# Nanobody edits against ribosomal silencing factor RsfS

The target was the bacterial ribosomal silencing factor RsfS.

Target sequence: MDYFADQVPNRGIEELEQLAIDVARHLDELKADRIVVLRVREMIHISSFFILASGRSSRQVRMMGDSAERFLKPMHLPRLGFHGRDDARWFCLDHGEIVLHLFEQEAREYYDLENLWARAPRVEIEFRSSTISSEPEDAA

Starting nanobody, numbered sequentially along the chain: QVQLQESGGGLVQPGGSLRLSCAASGTTFSDPAIGWYRQAPGKERELVASIIVGRILLYAESVEGRFTISRDNVKNTLYLQMNSLKPEDTAMYYCRDIGRNSWGQGTQVTVSS

Structure prediction before any mutation:
């Protein structure tokens, strides 16, 4: 039961898409590679977007996931669950309507995830010029 | 390394039901995704249903509402309940531990009048 239904903004698919794009841009600022946003709403009905991204190390993958969770929490999209944070070869974060799939680079090629969801439309994203990078901080 | 063994396939008439099981041994299902795939003769393997992060159930459009994926962590077993079966569901069905890219050997489902 969604205890917060009256306090959570109602979101249409377009607002959720923009939020997924914002998360993807946040990951780009953290130097993630091969960022892909998939619109899965029409395929699975229980989530709207998957975000795939790769990190160069397990440490970067963990930092990407922890930072994304912090980014999404104040937007009333808290993390409902996660998997794989300690090993960080495939770190999944379930934020309900948006699910993140964060991979160490070799794991992504090994799993070939785009074939698993190949029929999902990709959201086109134009990334801006690089800004000054910073590492995620404890307590924002 | 995980070893996967499917069971529960067989011959069934249209409208019938089958329940597939996939027993894991060697280690437990413990990665971000597990699921069922199928391959009809002359076709590519396709995702049928999956469990992502232990709670997100993903179904192919062609089976949504008719098939139910579930998991028993105590028995280390993945299930696929298949109801209202159609001839188009005829295929070899495979269990996959997606995070380990490990496949079972498959179990045949044949839906025929």
């Amino acid at each position: 039961m969604d205890y917060f239904a009256d306090q959570v903004p109602n979101r249409g698919i377009e607002e959720l898409e923009q939020l997924a794009i914002d998360v993807a841009r946040h990951l780009d600022e953290l130097k993630a590679d091969r960022i892909v946003v998939l619109r899965v709403r029409e395929m699975i009905h229980i989530s709207s977007f998957f975000i795939l991204a790769s990190g160069r190390s397990s440490r970067q993958v963990r930092m990407m996931g922890d930072s994304a969770e912090r980014f999404l929490k104040p937007m009333h999209l808290p993390r409902l669950g996660f998997h794989g944070r300690d090993d960080a070869r495939w770190f999944c974060l379930d934020h309900g309507e948006i699910v993140l799939h964060l991979f160490e680079q070799e794991a992504r090629e090994y799993y070939d995830l785009e074939n698993l969801w190949a029929r999902a439309p990709r959201v086109e994203i134009e990334f801006r010029s690089s800004t000054i990078s910073s590492e995620p901080e404890d307590a924002a | 390394q995980v070893q996967l063994q499917e069971s529960g396939g067989g011959l069934v008439q249209p409208g019938g039901s089958l329940r597939l099981s996939c027993a894991a041994s060697g280690t437990t299902f413990s990665d971000p995704a597990i699921g069922w795939y199928r391959q009809a003769p002359g076709k590519e393997r396709e995702l049928v249903a999956s469990i992502i992060v232990g709670r997100i159930l993903l179904y192919a459009e062609s089976v949504e509402g008719r098939f139910t994926i579930s998991r028993d962590n105590v028995k280390n077993t993945l299930y696929l309940q298949m109801n209202s079966l159609k001839p188009e569901d005829t295929a070899m069905y495979y269990c996959r531990d997606i995070g380990r890219n490990s496949w079972g050997q498959g179990t045949q489902v044949t839906v025929s009048s």

Each effect reported here rests on a computed assessment of a predicted structure, not on measurement.

## 1. P32M

The CDR1 edit P32M was expected to enhance affinity over the starting nanobody. The starting design had no reliable binding pose, whereas this mutant settled with M32 against the target's H83 and W90. Methionine's long, flexible side chain may have reached these rings better than proline could, and removing proline may also have freed the backbone. The mutant became the current lead.

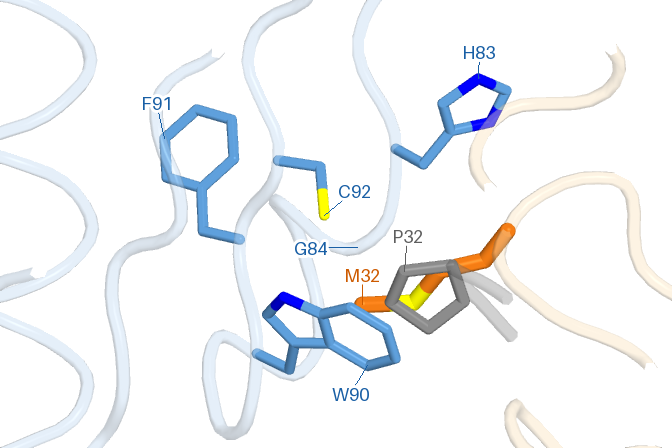
P32M near target H83, W90 and C92, with the old side chain gray, the new one orange and target residues blue. The close-ups each come from a single predicted structure, whose polar contacts are dashed; a bond that most other predictions lack is treated as absent in the text.

## 2. I52Y

With I52Y in CDR2, the nanobody was expected to be a much weaker binder than the current lead. Isoleucine had only grazed the target's W90, H101 and W117, and tyrosine left no dependable pose. A large ring with a polar hydroxyl may have fitted poorly among those target side chains.

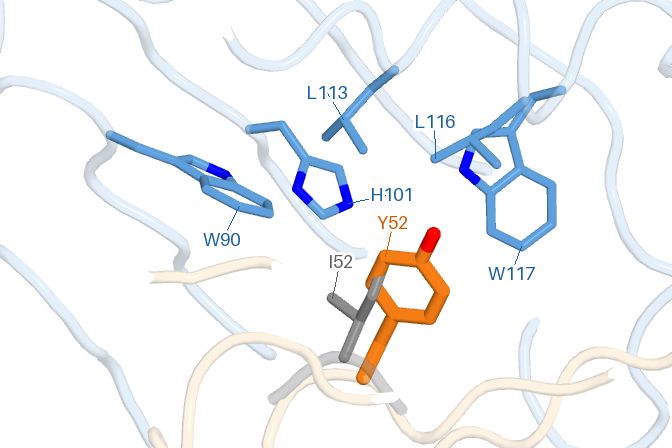
I52Y near target W90, H101 and W117.

## 3. A33L

A33L, in CDR1, was expected to reduce affinity sharply. Alanine had rested against target W90, but the leucine mutant could not be placed reliably. Both side chains are nonpolar, so the added bulk may have been hard to accommodate with the surrounding binder residues as they stood.

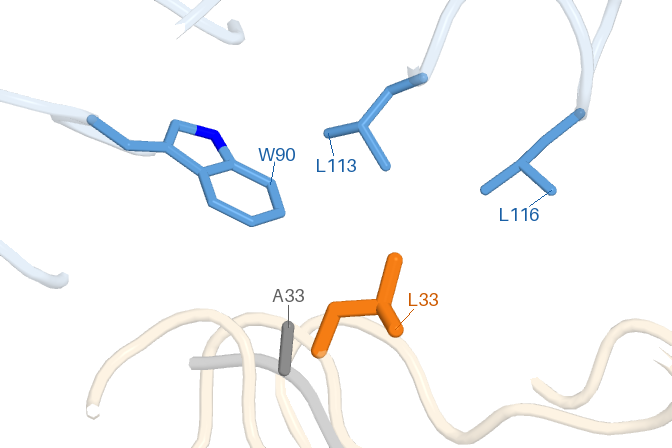
A33L near target W90, L113 and L116.

## 4. R55Y

A large loss of affinity was expected from the CDR2 edit R55Y. Arginine had formed a salt bridge with target D94, hydrogen-bonded to the backbone of I46 and G96, and leaned on L80. Tyrosine offers neither the positive charge nor the multiple hydrogen-bond donors, which probably explained why the pose became uncertain.

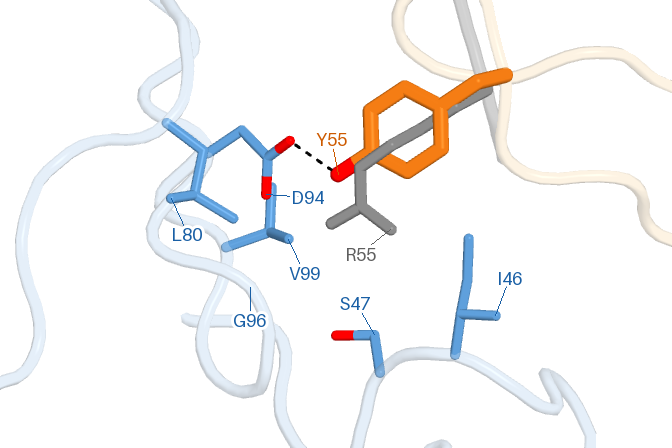
R55Y near target I46, L80, D94 and G96.

## 5. M32I, S50N, R55L and I98T

Combining M32I, S50N, R55L and I98T gave a mutant expected to bind far more weakly. In the current lead, binder S50 only brushed target L116, while I98 in CDR3 lay against target W90 and Y111. The edits removed arginine's charge, shortened the side chain at 32 and made position 98 smaller and more polar. No reliable pose remained, but no single edit could be blamed.

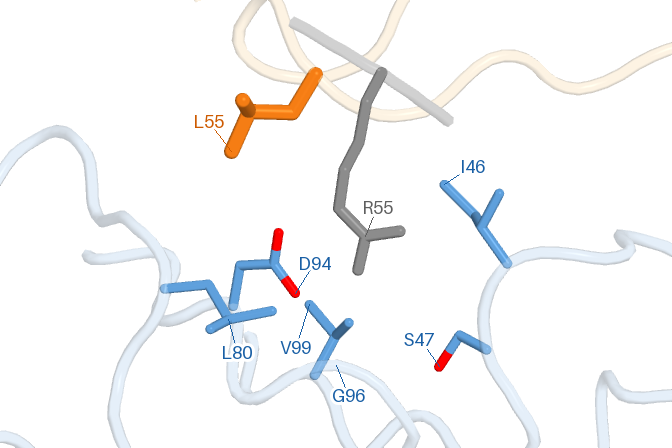
R55L near target I46, L80, D94 and G96.

## 6. D31S

The CDR1 edit D31S was expected to reduce affinity. Aspartate had made only glancing contact with target H83, yet the serine mutant had no well-defined pose. So light a contact did not readily explain the loss, although an acidic group near the histidine may have helped.

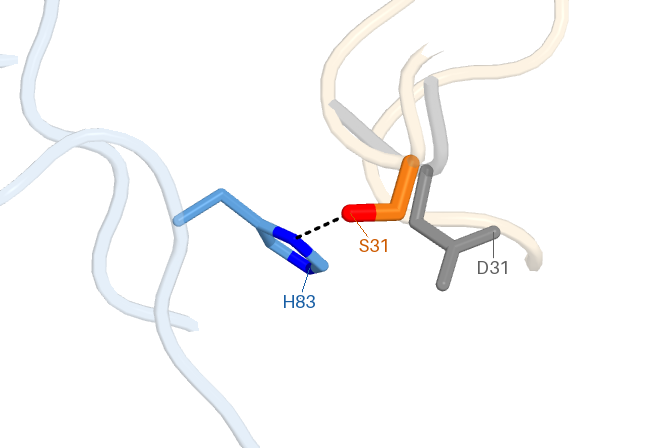
D31S beside target H83.

## 7. N101L

N101L in CDR3 was expected to make a considerably weaker binder. Asparagine had both rested on target Y110 and hydrogen-bonded to it. Leucine is similar in size but cannot form that bond, so the loss of a reliable pose suggested that the polar amide mattered.

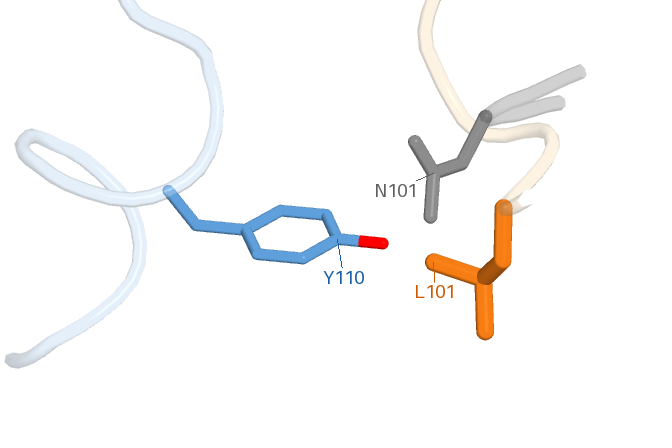
N101L beside target Y110, overlaid on the earlier design's pose.

## 8. M32S, I56K, I98L and N101L

Together, M32S, I56K, I98L and N101L were expected to reduce affinity greatly. Binder I56 in CDR2 had occupied a hydrophobic patch formed by target I44, I46 and F50, an unlikely home for lysine's charge. Serine offered little to target H83 and W90, while I98L was a mild change. The uncertain pose could not be traced to one edit, especially as N101L had been damaging alone.

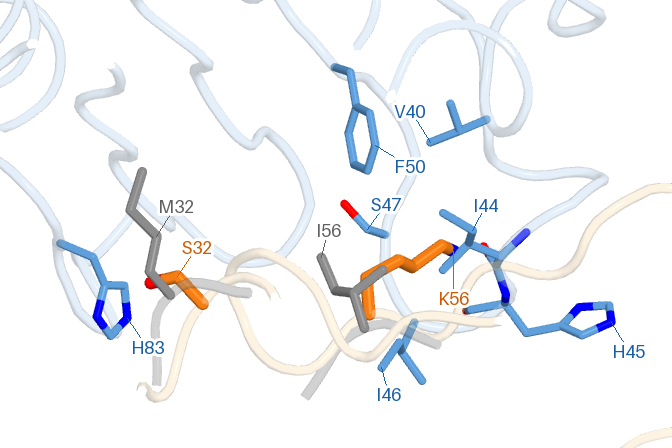
M32S and I56K with target I44, I46, F50 and H83, overlaid on the earlier design's pose.

## 9. A33L, L57T, I98F and G99Y

The mutant carrying A33L, L57T, I98F and G99Y was expected to be a much stronger binder, and it became the current lead. L33 kept alanine's contact with target W90, and F98 lay against target W90 and L116 where isoleucine had met W90 and Y111. Glycine had made no consistent contact, but Y99 also leaned on W90, and its backbone hydrogen-bonded to target Y111. T57, like the leucine before it, only skimmed target I44.

Elsewhere, binder I52 settled against target W117, binder L58 shifted from target L116 to M43, and binder E61 replaced E64 in a salt bridge with target R119. A fuller hydrophobic enclosure of W90 plausibly contributed, although no edit could be credited individually. A33L had been harmful alone, so either its new neighbors accommodated it or their benefit outweighed its cost.

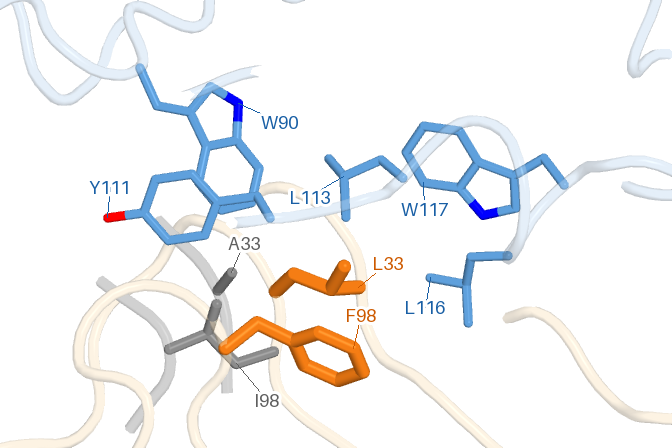
I98F and A33L near target W90, Y111 and L116.

## 10. V53K and N101M

Pairing V53K with N101M was expected to reduce affinity substantially relative to the new current lead. Valine in CDR2 had sat against target C92 and D94, and the mutant could not be positioned with confidence. Lysine might have paired with D94 but was perhaps too long for the site, while methionine gave up asparagine's hydrogen bond to target Y110. Either could have been responsible.

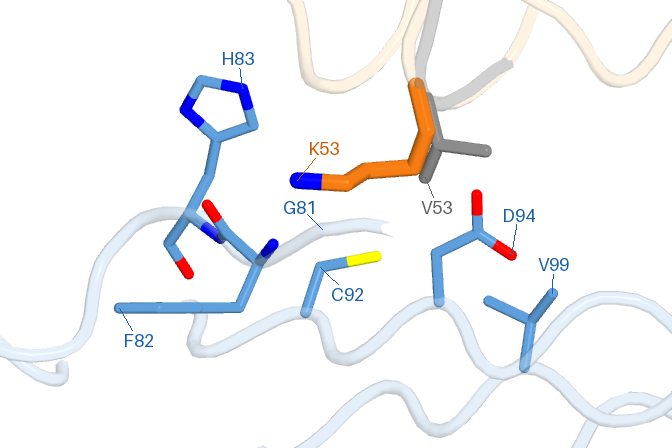
V53K near target H83, C92 and D94.

## 11. L33R and N101Y

A far weaker binder was expected from L33R with N101Y. Arginine brought a charge to the nonpolar contact with target W90, and tyrosine put a bulky ring where a compact amide had met target Y110. The mutant lacked a dependable pose, and the two effects could not be separated.

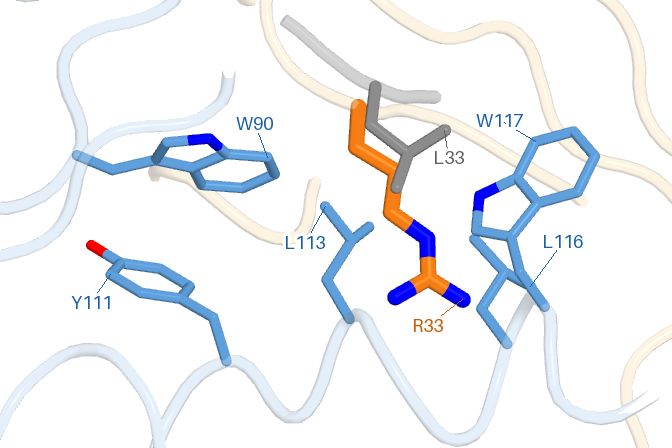
L33R near target W90, Y111 and L116.

## 12. D31M, L33E, R55F and I56N

D31M, L33E, R55F and I56N were jointly expected to cause a steep fall in affinity. Nonpolar residues replaced the charges facing target H83 and D94, while polar ones replaced the hydrophobic contacts with target W90 and the I44, I46 and F50 patch. This reversal of chemistry probably accounted for the loss of a defined pose.

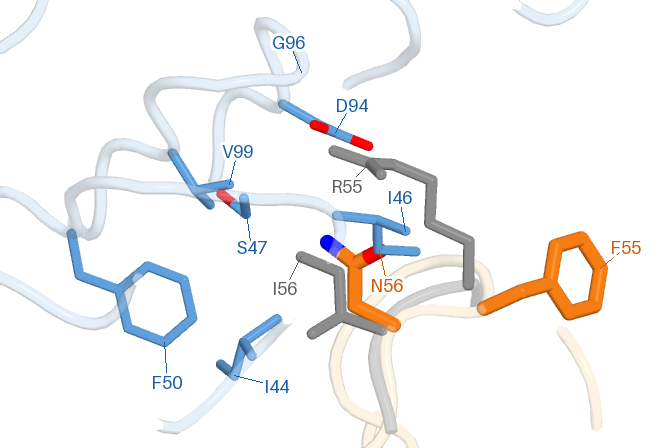
I56N and R55F near target I44, I46, F50 and D94, overlaid on the earlier design's pose.

## 13. V53N

On its own, V53N was expected to reduce affinity markedly. The complex still had a clear pose, but asparagine touched target H83 and D94 where valine had touched C92 and D94. Binder R55 gained contact with target I46, while binder I56 lost target F50. A compact nonpolar residue at 53 may therefore have helped seat the CDR2 loop.

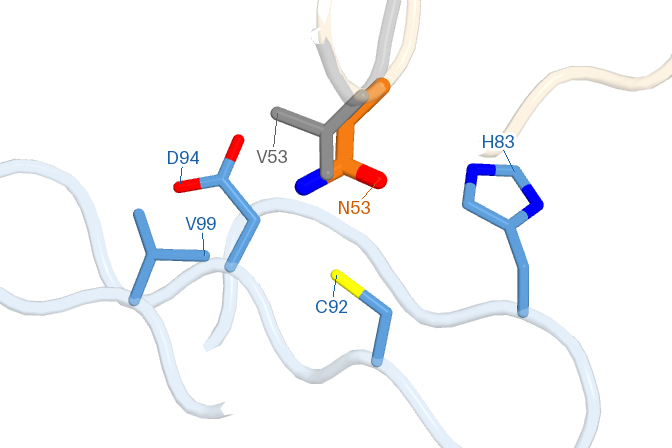
V53N near target H83, C92 and D94.

## 14. I56V

The I56V mutant was expected to be a much weaker binder. Isoleucine had reached target I44, I46, S47 and F50, whereas valine reached only the first two. Removing a single carbon apparently left this patch underfilled, so hydrophobic character alone was not enough.

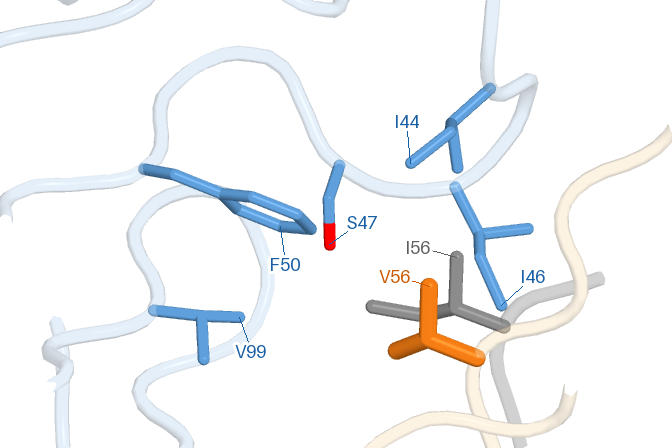
I56V near target I44, I46, S47 and F50.

## 15. D31E and I56L

D31E with I56L was expected to enhance affinity, and this mutant became the current lead. Glutamate retained both the negative charge and the contact with target H83. Leucine, unlike valine, preserved the contacts with target I44, I46, S47 and F50. The unchanged partners did not explain the gain, which may have come from a better fit at either position.

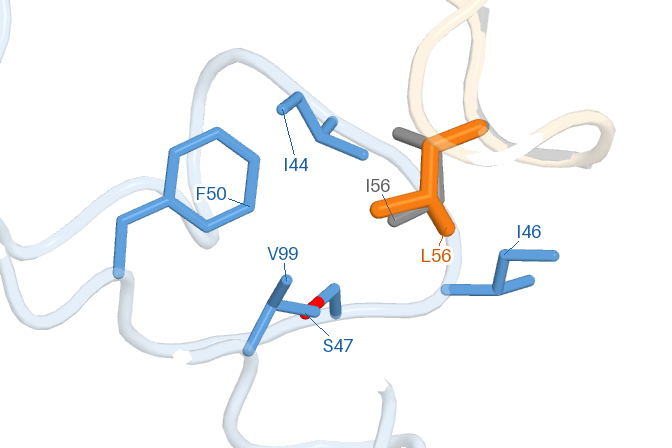
I56L near target I44, I46, S47 and F50.

## 16. L33F, R55Y, L58F and F98I

With L33F, R55Y, L58F and F98I, the nanobody was expected to bind much more weakly, and no reliable pose emerged. Phenylalanines replaced leucines that had met target W90 and target M43 and I44, while F98I removed a ring lying against target W90 and L116. R55Y again sacrificed the salt bridge to target D94. It had been damaging alone, so the other edits could not be judged.

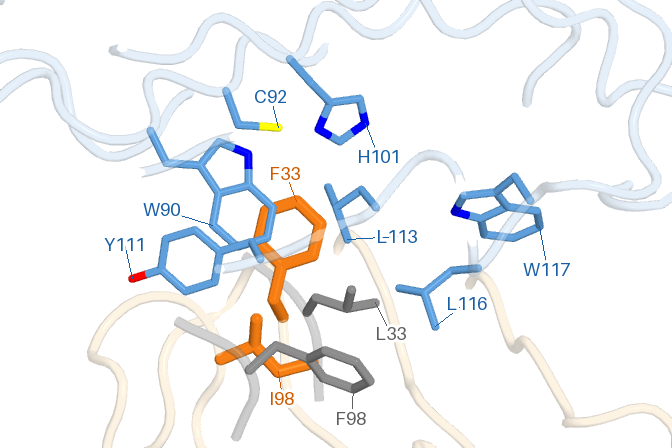
L33F and F98I near target W90, Y111 and L116.

## What the predictions favored

The best design was mutant 15, which carried D31E, P32M, A33L, I56L, L57T, I98F and G99Y. It had a confidently predicted interface and was expected to be a much stronger binder than the starting nanobody.

Final sequence: QVQLQESGGGLVQPGGSLRLSCAASGTTFSEMLIGWYRQAPGKERELVASIIVGRLTLYAESVEGRFTISRDNVKNTLYLQMNSLKPEDTAMYYCRDFYRNSWGQGTQVTVSS

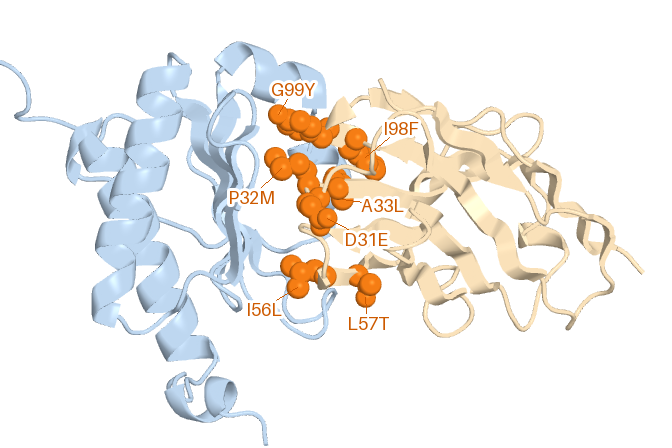
The final complex, with the target pale blue, the nanobody pale orange and side chains that differed from the start as orange spheres.

The predictions favored surrounding target W90 with hydrophobic and aromatic side chains, here binder M32, L33, F98 and Y99. In CDR2, they favored isoleucine at 52 against target F50 and W117, valine at 53 against target C92, and a leucine-sized residue at 56 to fill the target's I44, I46 and F50 patch. Binder L47 and L58 added nonpolar contacts with target L116 and M43, respectively.

The preferred polar groups were arginine at binder position 55 for target D94 and the G96 backbone, asparagine at 101 for target Y110, and probably an acid at 31 beside target H83. Binder E61 also paired with target R119, though it was never edited.

The predictions argued against giving up those polar groups, placing tyrosine at binder position 52, making 53 polar or shortening 56. Charges at 33 and 56 appeared only in combinations expected to bind weakly, and enlarging 33 to leucine was tolerated only alongside other edits.